Editing a minibinder against a plant PPPDE domain protein

The target was a PPPDE domain-containing protein from flowering plants (Mesangiospermae), possibly a single domain of a longer chain. The binder was an 88-residue minibinder.

Target sequence: MICGVIKRKKKTGSHPVYLNVYDITPMNGYAYWFGLGIYHSGVQVHGVEYAFGAHEYTTTGIFEVEPKRCPGFMFRKSILIGRTDLGPREVRTFMEKLSEEYAGNTYNLITKNCNHFCNDACLGLAGKSIPHWVNRLARLAEL

Starting binder sequence: NEKEFVAEAKRILERYLERNPKRFPPVVKSAAEMLFKQAVLAAPRVSEEEREKLLEAFEKNLENLYESVDEEDKSGNRVRILGEEVEQ

The site was a broad, largely loop-built surface. In the starting design, binder helix 2 lay across target Ile24, Ile38, Ala54, Phe73, Tyr107 and Leu109, helix 3 reached target Met27 and Pro71, and a C-terminal loop ran beside the target strand holding Ile62 to Val65. Every structure and outcome here reflects a model's prediction, and none was measured in a lab. All edits were made to the binder, each time on the current lead.

The first variant, K37M, increased predicted affinity. In helix 2, binder Lys37 had rested against target Ile38, Leu109 and Leu137, and methionine kept Ile38 and Leu109. The benefit probably came from taking a charge out of a hydrophobic patch while retaining a long, flexible side chain. K37M was carried forward.

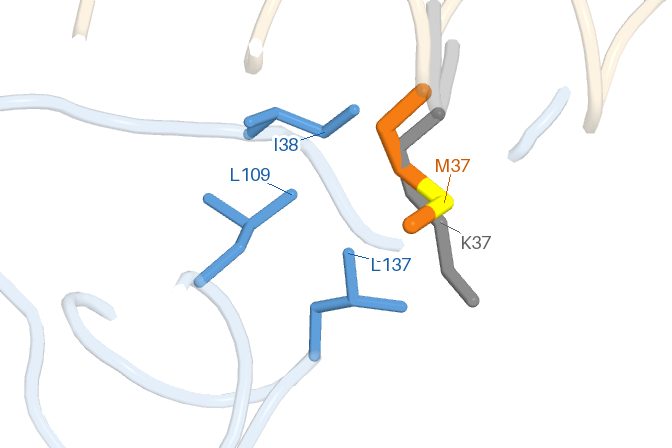
K37M beside target Ile38, Leu109 and Leu137, with the old side chain gray, the new one orange and target residues blue. The close-ups each come from a single predicted structure, whose polar contacts are dashed; the text follows the consensus of the predictions, so the two can differ.

With L17K+E33Q+N61S, predicted affinity decreased. Binder position 17, in helix 1, made no lasting target contact as either residue. Gln33 settled against target Tyr107, which Glu33 had only brushed, and position 61 in helix 3 stayed at the fringe of target Pro26 and Met27. These contacts did not explain the loss, and the edits were dropped.

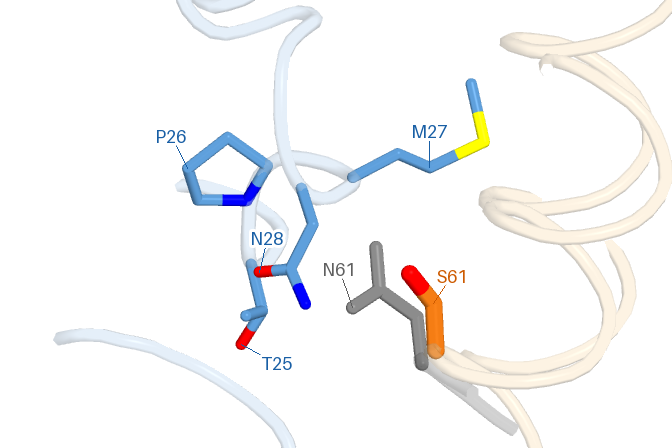
N61S near target Thr25, Pro26, Met27 and Asn28.

L41R left predicted affinity about the same. Binder Leu41, in helix 2, had touched target Leu137, and arginine kept that contact while reaching Leu36. Its long aliphatic stem may have stood in for leucine. The current lead was unchanged.

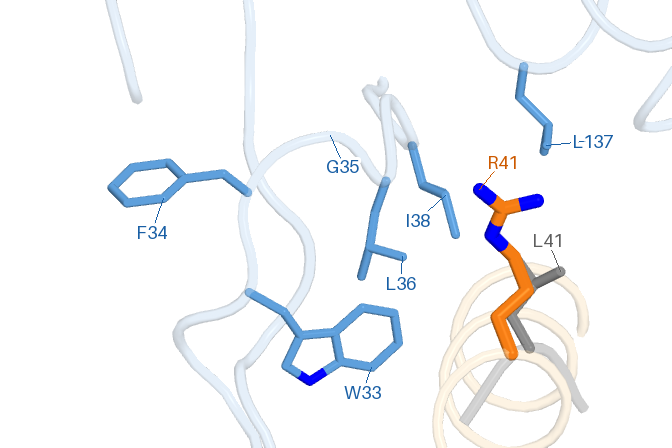
L41R among target Trp33, Phe34, Leu36, Ile38 and Leu137.

Tried alone, E33Q made no appreciable difference to predicted affinity. Binder Gln33 again leaned on target Tyr107. Elsewhere, binder Lys29 gained a salt bridge to target Glu56, while helix 3 lost contacts with target Pro71 and Gly72. The edit was not kept, but it suggested that the earlier triple variant had suffered from L17K, N61S or the combination.

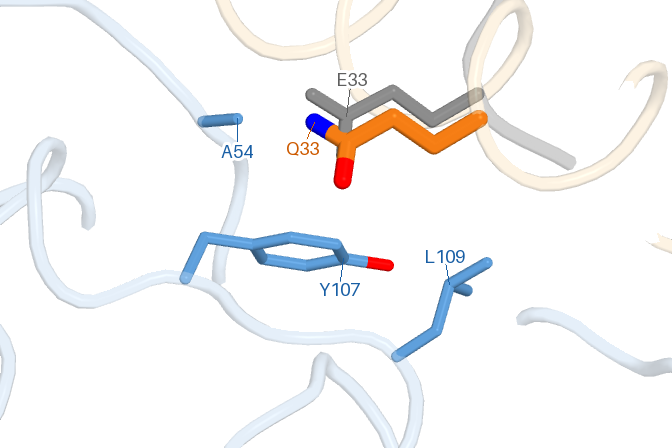
E33Q with target Ala54, Tyr107 and Leu109.

V27I+R45E+R80D was expected to reduce affinity sharply. In helix 2, binder Ile27 reached beyond target Phe63 to Cys70, Pro71 and Phe73, and position 45 moved from target Phe34 to Trp33. In the loop, Asp80 kept the backbone hydrogen bond to target Glu64 but put a negative charge beside that acid. Repulsion there or crowding by Ile27 could have contributed, though neither was isolated. The variant was discarded.

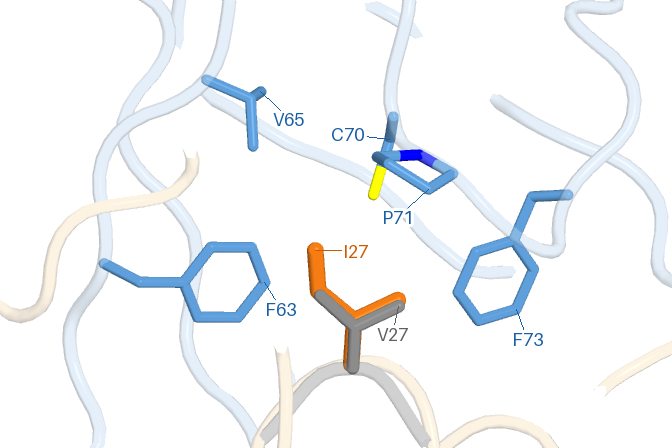
V27I with target Phe63, Val65, Cys70, Pro71 and Phe73.

Predicted affinity held steady with N64R. Binder Asn64, in helix 3, had no consistent partner on the target, and arginine merely grazed target Asn28. The position seemed too peripheral for the extra length and charge to matter, and the current lead stayed.

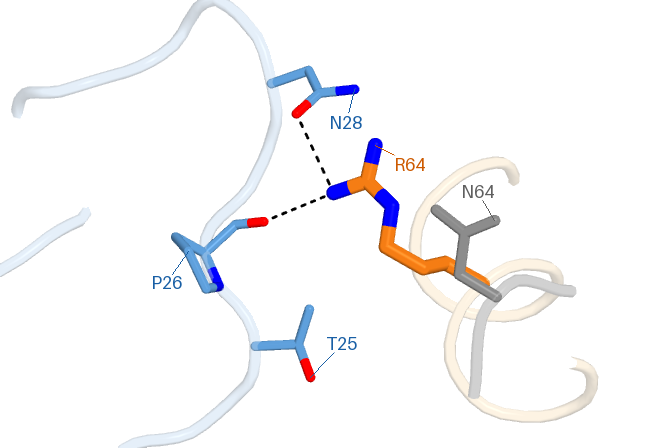
N64R near target Thr25, Pro26 and Asn28.

The helix 2 combination K29I+S30T+E33Q was expected to enhance affinity. Binder Ile29 kept lysine's contact with target Ala54 and added His55. Thr30 stayed against target Tyr107 and formed a hydrogen bond to the Ala54 backbone that serine had not shown, while Gln33 lay against target Leu109. Threonine's methyl group may have helped hold its hydroxyl in place. Since E33Q alone had been neutral, the other two edits were likelier sources of the gain, but they were not separated. All three were carried forward.

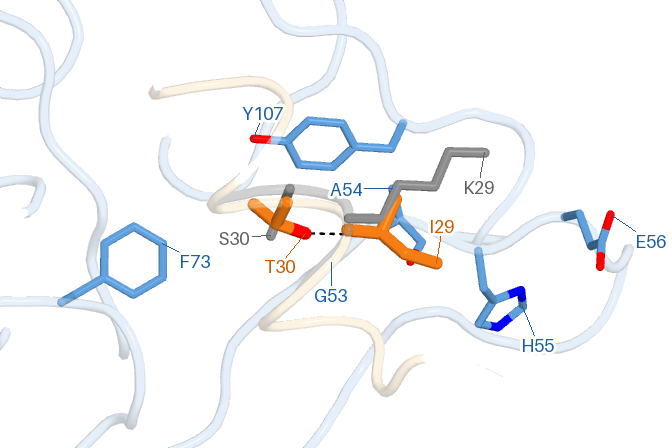
S30T and K29I beside target Gly53, Ala54, His55, Glu56 and Tyr107.

L82D brought a large decrease in predicted affinity. Binder Leu82, in the C-terminal loop, had nestled among target Tyr50, Ile62, Met95 and Glu96, with a backbone hydrogen bond to Ile62. With aspartate, the binder could not be placed reliably. A short, charged side chain was presumably a poor match for a partly hydrophobic pocket bordered by glutamates. Leucine stayed.

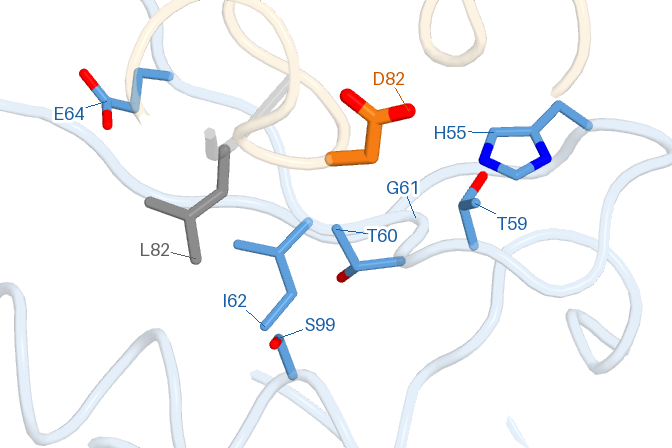
L82D, with the variant overlaid on the earlier design's pose, near target Thr60, Ile62, Glu64 and Ser99.

Predicted affinity also fell steeply with T30V. Valine is nearly the same shape as threonine but has no hydroxyl. Binder Val30 touched target Gly53, Phe73 and Tyr107, yet lost the hydrogen bond to the Ala54 backbone. Neither the extra nonpolar contact nor a new backbone interaction between binder Pro26 and target Ala54 compensated, which suggested that the hydroxyl mattered. Thr30 was retained.

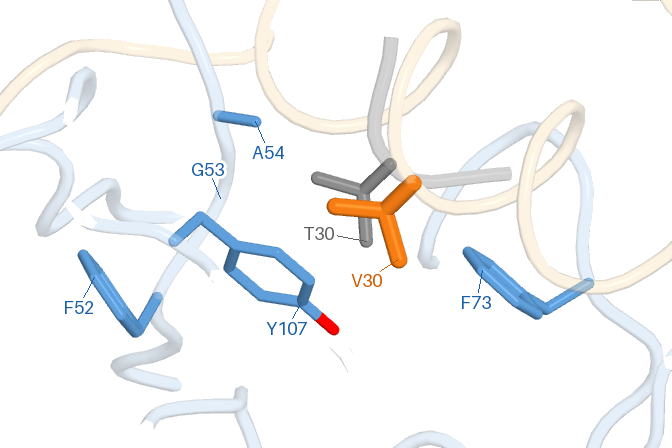
T30V with target Phe52, Gly53, Ala54, Phe73 and Tyr107.

For F58K+V69L+I81K, the expected reduction in affinity was large. In helix 3, binder Phe58 had skimmed target Met27 and Val69 had rested on Pro71, while loop residue Ile81 lightly touched target Thr60, Ile62 and Phe63. The variant gave no dependable bound arrangement, so its contacts could not be read. Swapping two hydrophobic residues for lysines may have disturbed the binder's own packing. None of the edits was kept.

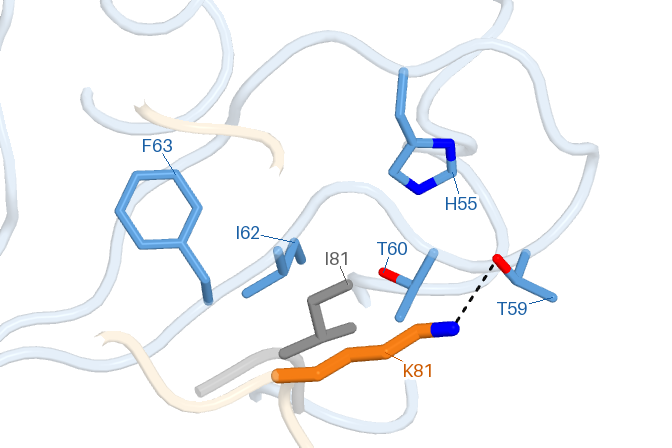
I81K near target His55, Thr59, Thr60, Ile62 and Phe63.

I29V+V79T+I81V decreased predicted affinity. The shorter binder Val29 kept target Ala54 but lost His55. In the loop, Thr79 met the same target residues as valine had, Phe63, Val65 and Pro71, and Val81 remained marginal. Putting a hydroxyl into that nonpolar cluster was a plausible cost, although the two trimmed isoleucines could have shared in it. The current lead stood.

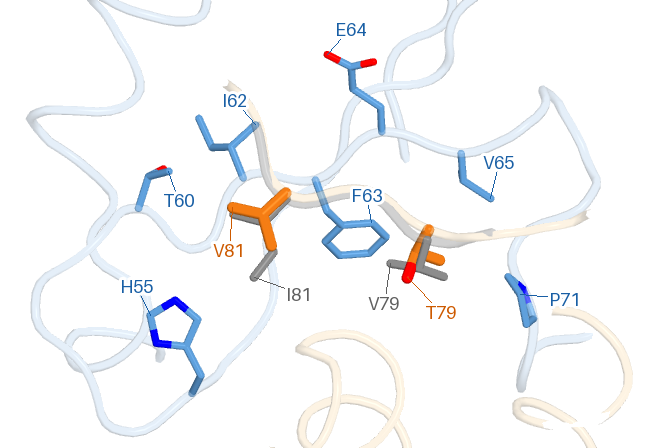
V79T and I81V with target Ile62, Phe63, Glu64, Val65 and Pro71.

A57L+R78K+L82T was likewise expected to reduce affinity. Binder position 57, in helix 3, shifted from target Met27 to Tyr30, and loop position 78 still only brushed the target around Glu64. Thr82 preserved the interactions with target Ile62 and added a hydrogen bond to Glu64, but gave up Tyr50, Met95 and Glu96. An underfilled pocket would fit the aspartate result, though this variant could not establish it. The edits were set aside.

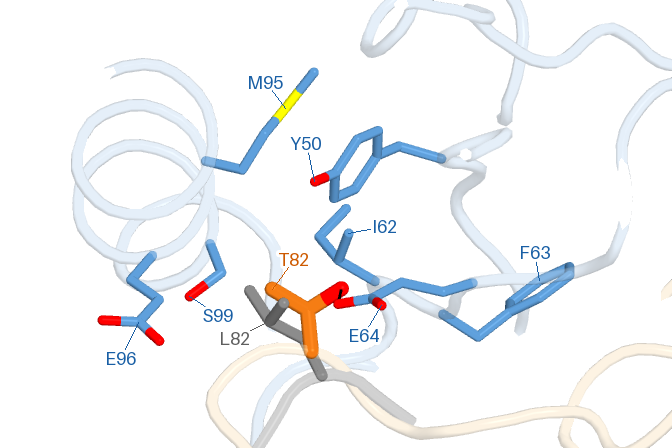
L82T with target Tyr50, Ile62, Glu64, Met95 and Glu96.

Predicted affinity increased with Y16F+P25A+A31G. Binder position 16, in helix 1, stayed clear of the target. In helix 2, Ala25 came within slight reach of target Ala54 and His55, and Gly31 only grazed Ile24 and Phe73, where alanine had pressed on Phe73. Elsewhere, binder Leu35, Arg45 and Leu65 gained contacts with target Ile24, Phe34 and Gly72, respectively, while others were lost, including binder Ile29 with target His55. Removing a methyl group and a rigid proline may have let the helix reseat, but no single edit could be credited. All three were carried forward.

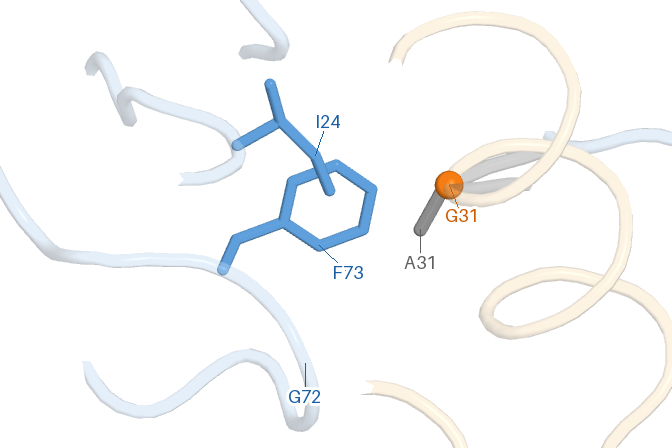
A31G beside target Ile24, Gly72 and Phe73.

G31A+M34Q+E72S lowered predicted affinity. Binder Ala31 regained its contact with target Phe73. Binder Met34, in the middle of helix 2, had spanned target Ile24, Ile38, Tyr39, His40 and Phe73, and the more polar glutamine lost Tyr39 and His40. In helix 3, Ser72 still touched target Pro71 but lacked glutamate's salt bridge to Arg69. Any of these could have been costly, and none was kept.

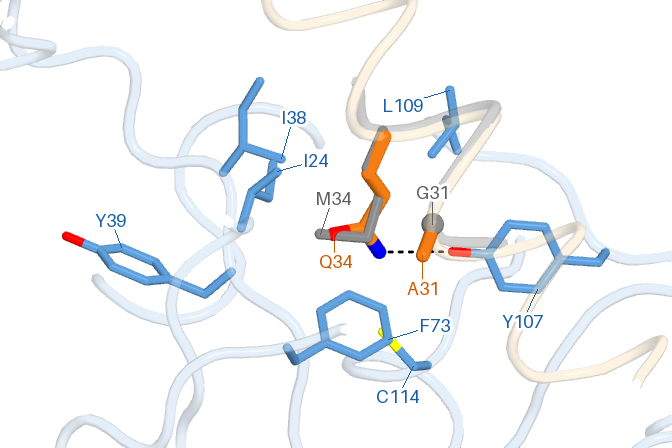
M34Q and G31A with target Ile24, Ile38, Tyr39, Phe73 and Leu109.

A42V+V69F+L82W was expected to reduce affinity greatly. Binder position 42, in helix 2, traded target Phe34 for Tyr32 and Leu36, and Phe69 stayed on target Pro71. Trp82 kept leucine's partners and also reached target Tyr50, Glu64 and Ser99, but binder Arg80 lost its salt bridge to Glu64. All three side chains were larger, so crowding may have outweighed the wider contact. The variant was dropped.

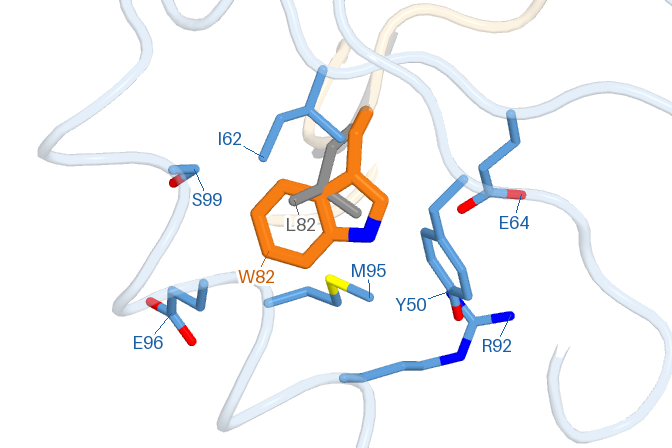
L82W with target Tyr50, Ile62, Glu64, Met95, Glu96 and Ser99.

On its own, R78K left predicted affinity essentially unchanged. Both basic side chains at this binder loop position only skirted target Glu64 and Val65. That pointed to A57L or L82T as the likelier cause of the loss when the three had been combined. Arg78 stayed.

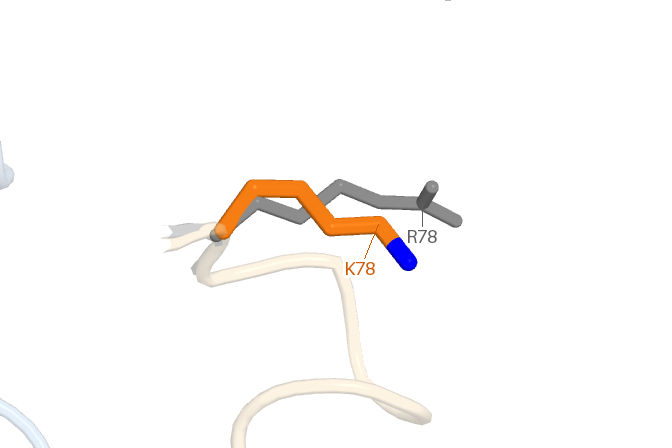
R78K, with no target residue close enough to be drawn.

With A25Y+Q33I+R78F, predicted affinity went down. Binder Tyr25 lost alanine's light touch on target Ala54 and His55, and position 33 switched from target Leu109 to Tyr107. Phe78 left target Glu64 and Val65 for Pro71. The contacts gave no clear reason for the decrease, and the edits were not adopted.

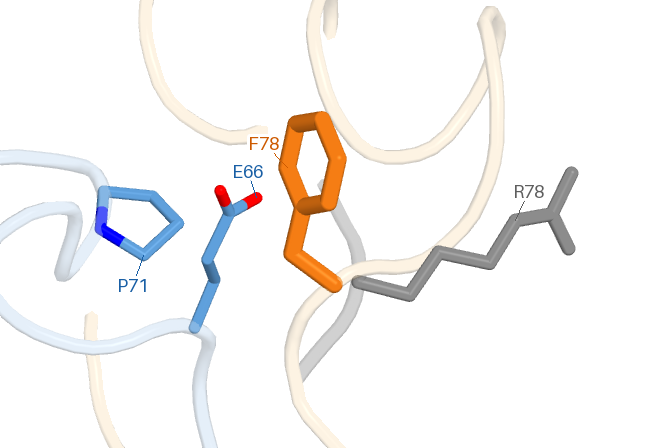
R78F near target Glu66 and Pro71.

The best design overall carried Y16F+P25A+K29I+S30T+A31G+E33Q+K37M. Its predicted affinity was far higher than that of the starting binder, and its interface was modelled with confidence.

Final binder sequence: NEKEFVAEAKRILERFLERNPKRFAPVVITGAQMLFMQAVLAAPRVSEEEREKLLEAFEKNLENLYESVDEEDKSGNRVRILGEEVEQ

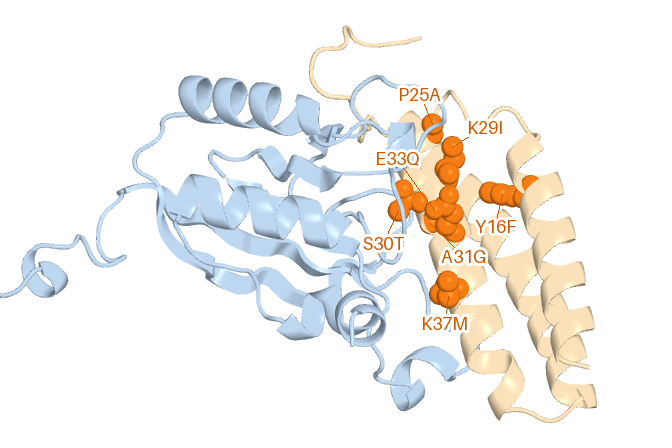
The final complex, with the target pale blue, the binder pale orange and side chains that differ from the start as orange spheres.

For this target, the predictions favored a mostly hydrophobic helix 2 with one well-placed hydroxyl. Binder position 30 did best as threonine, hydrogen bonded to the target Ala54 backbone, and position 37 as methionine, against target Ile38 and Leu109. Binder Met34 covered the patch around target Ile24, Ile38 and Phe73. Ile29 and the small Ala25 and Gly31 were also favored, though only as parts of combinations.

Beyond that helix, the favored design kept binder Val69 on target Pro71, Glu72 paired with target Arg69, and Val79 against target Phe63, Val65 and Pro71. Binder Arg80 and Leu82 made backbone hydrogen bonds to the target strand, with the arginine facing target Glu64 and the leucine's medium-sized nonpolar side chain against Ile62 and Met95. Binder positions 33, 41, 64 and 78 tolerated the polar or charged edits tried there singly.

The predictions argued most directly against removing the hydroxyl at binder position 30 or placing an acid at 82. With less certainty, because the edits came in groups, they disfavored polar residues at 34 and 79, an acid at 80, threonine or tryptophan at 82, and extra bulk at 27, 42 and 69. Touching more of the target did not by itself raise predicted affinity.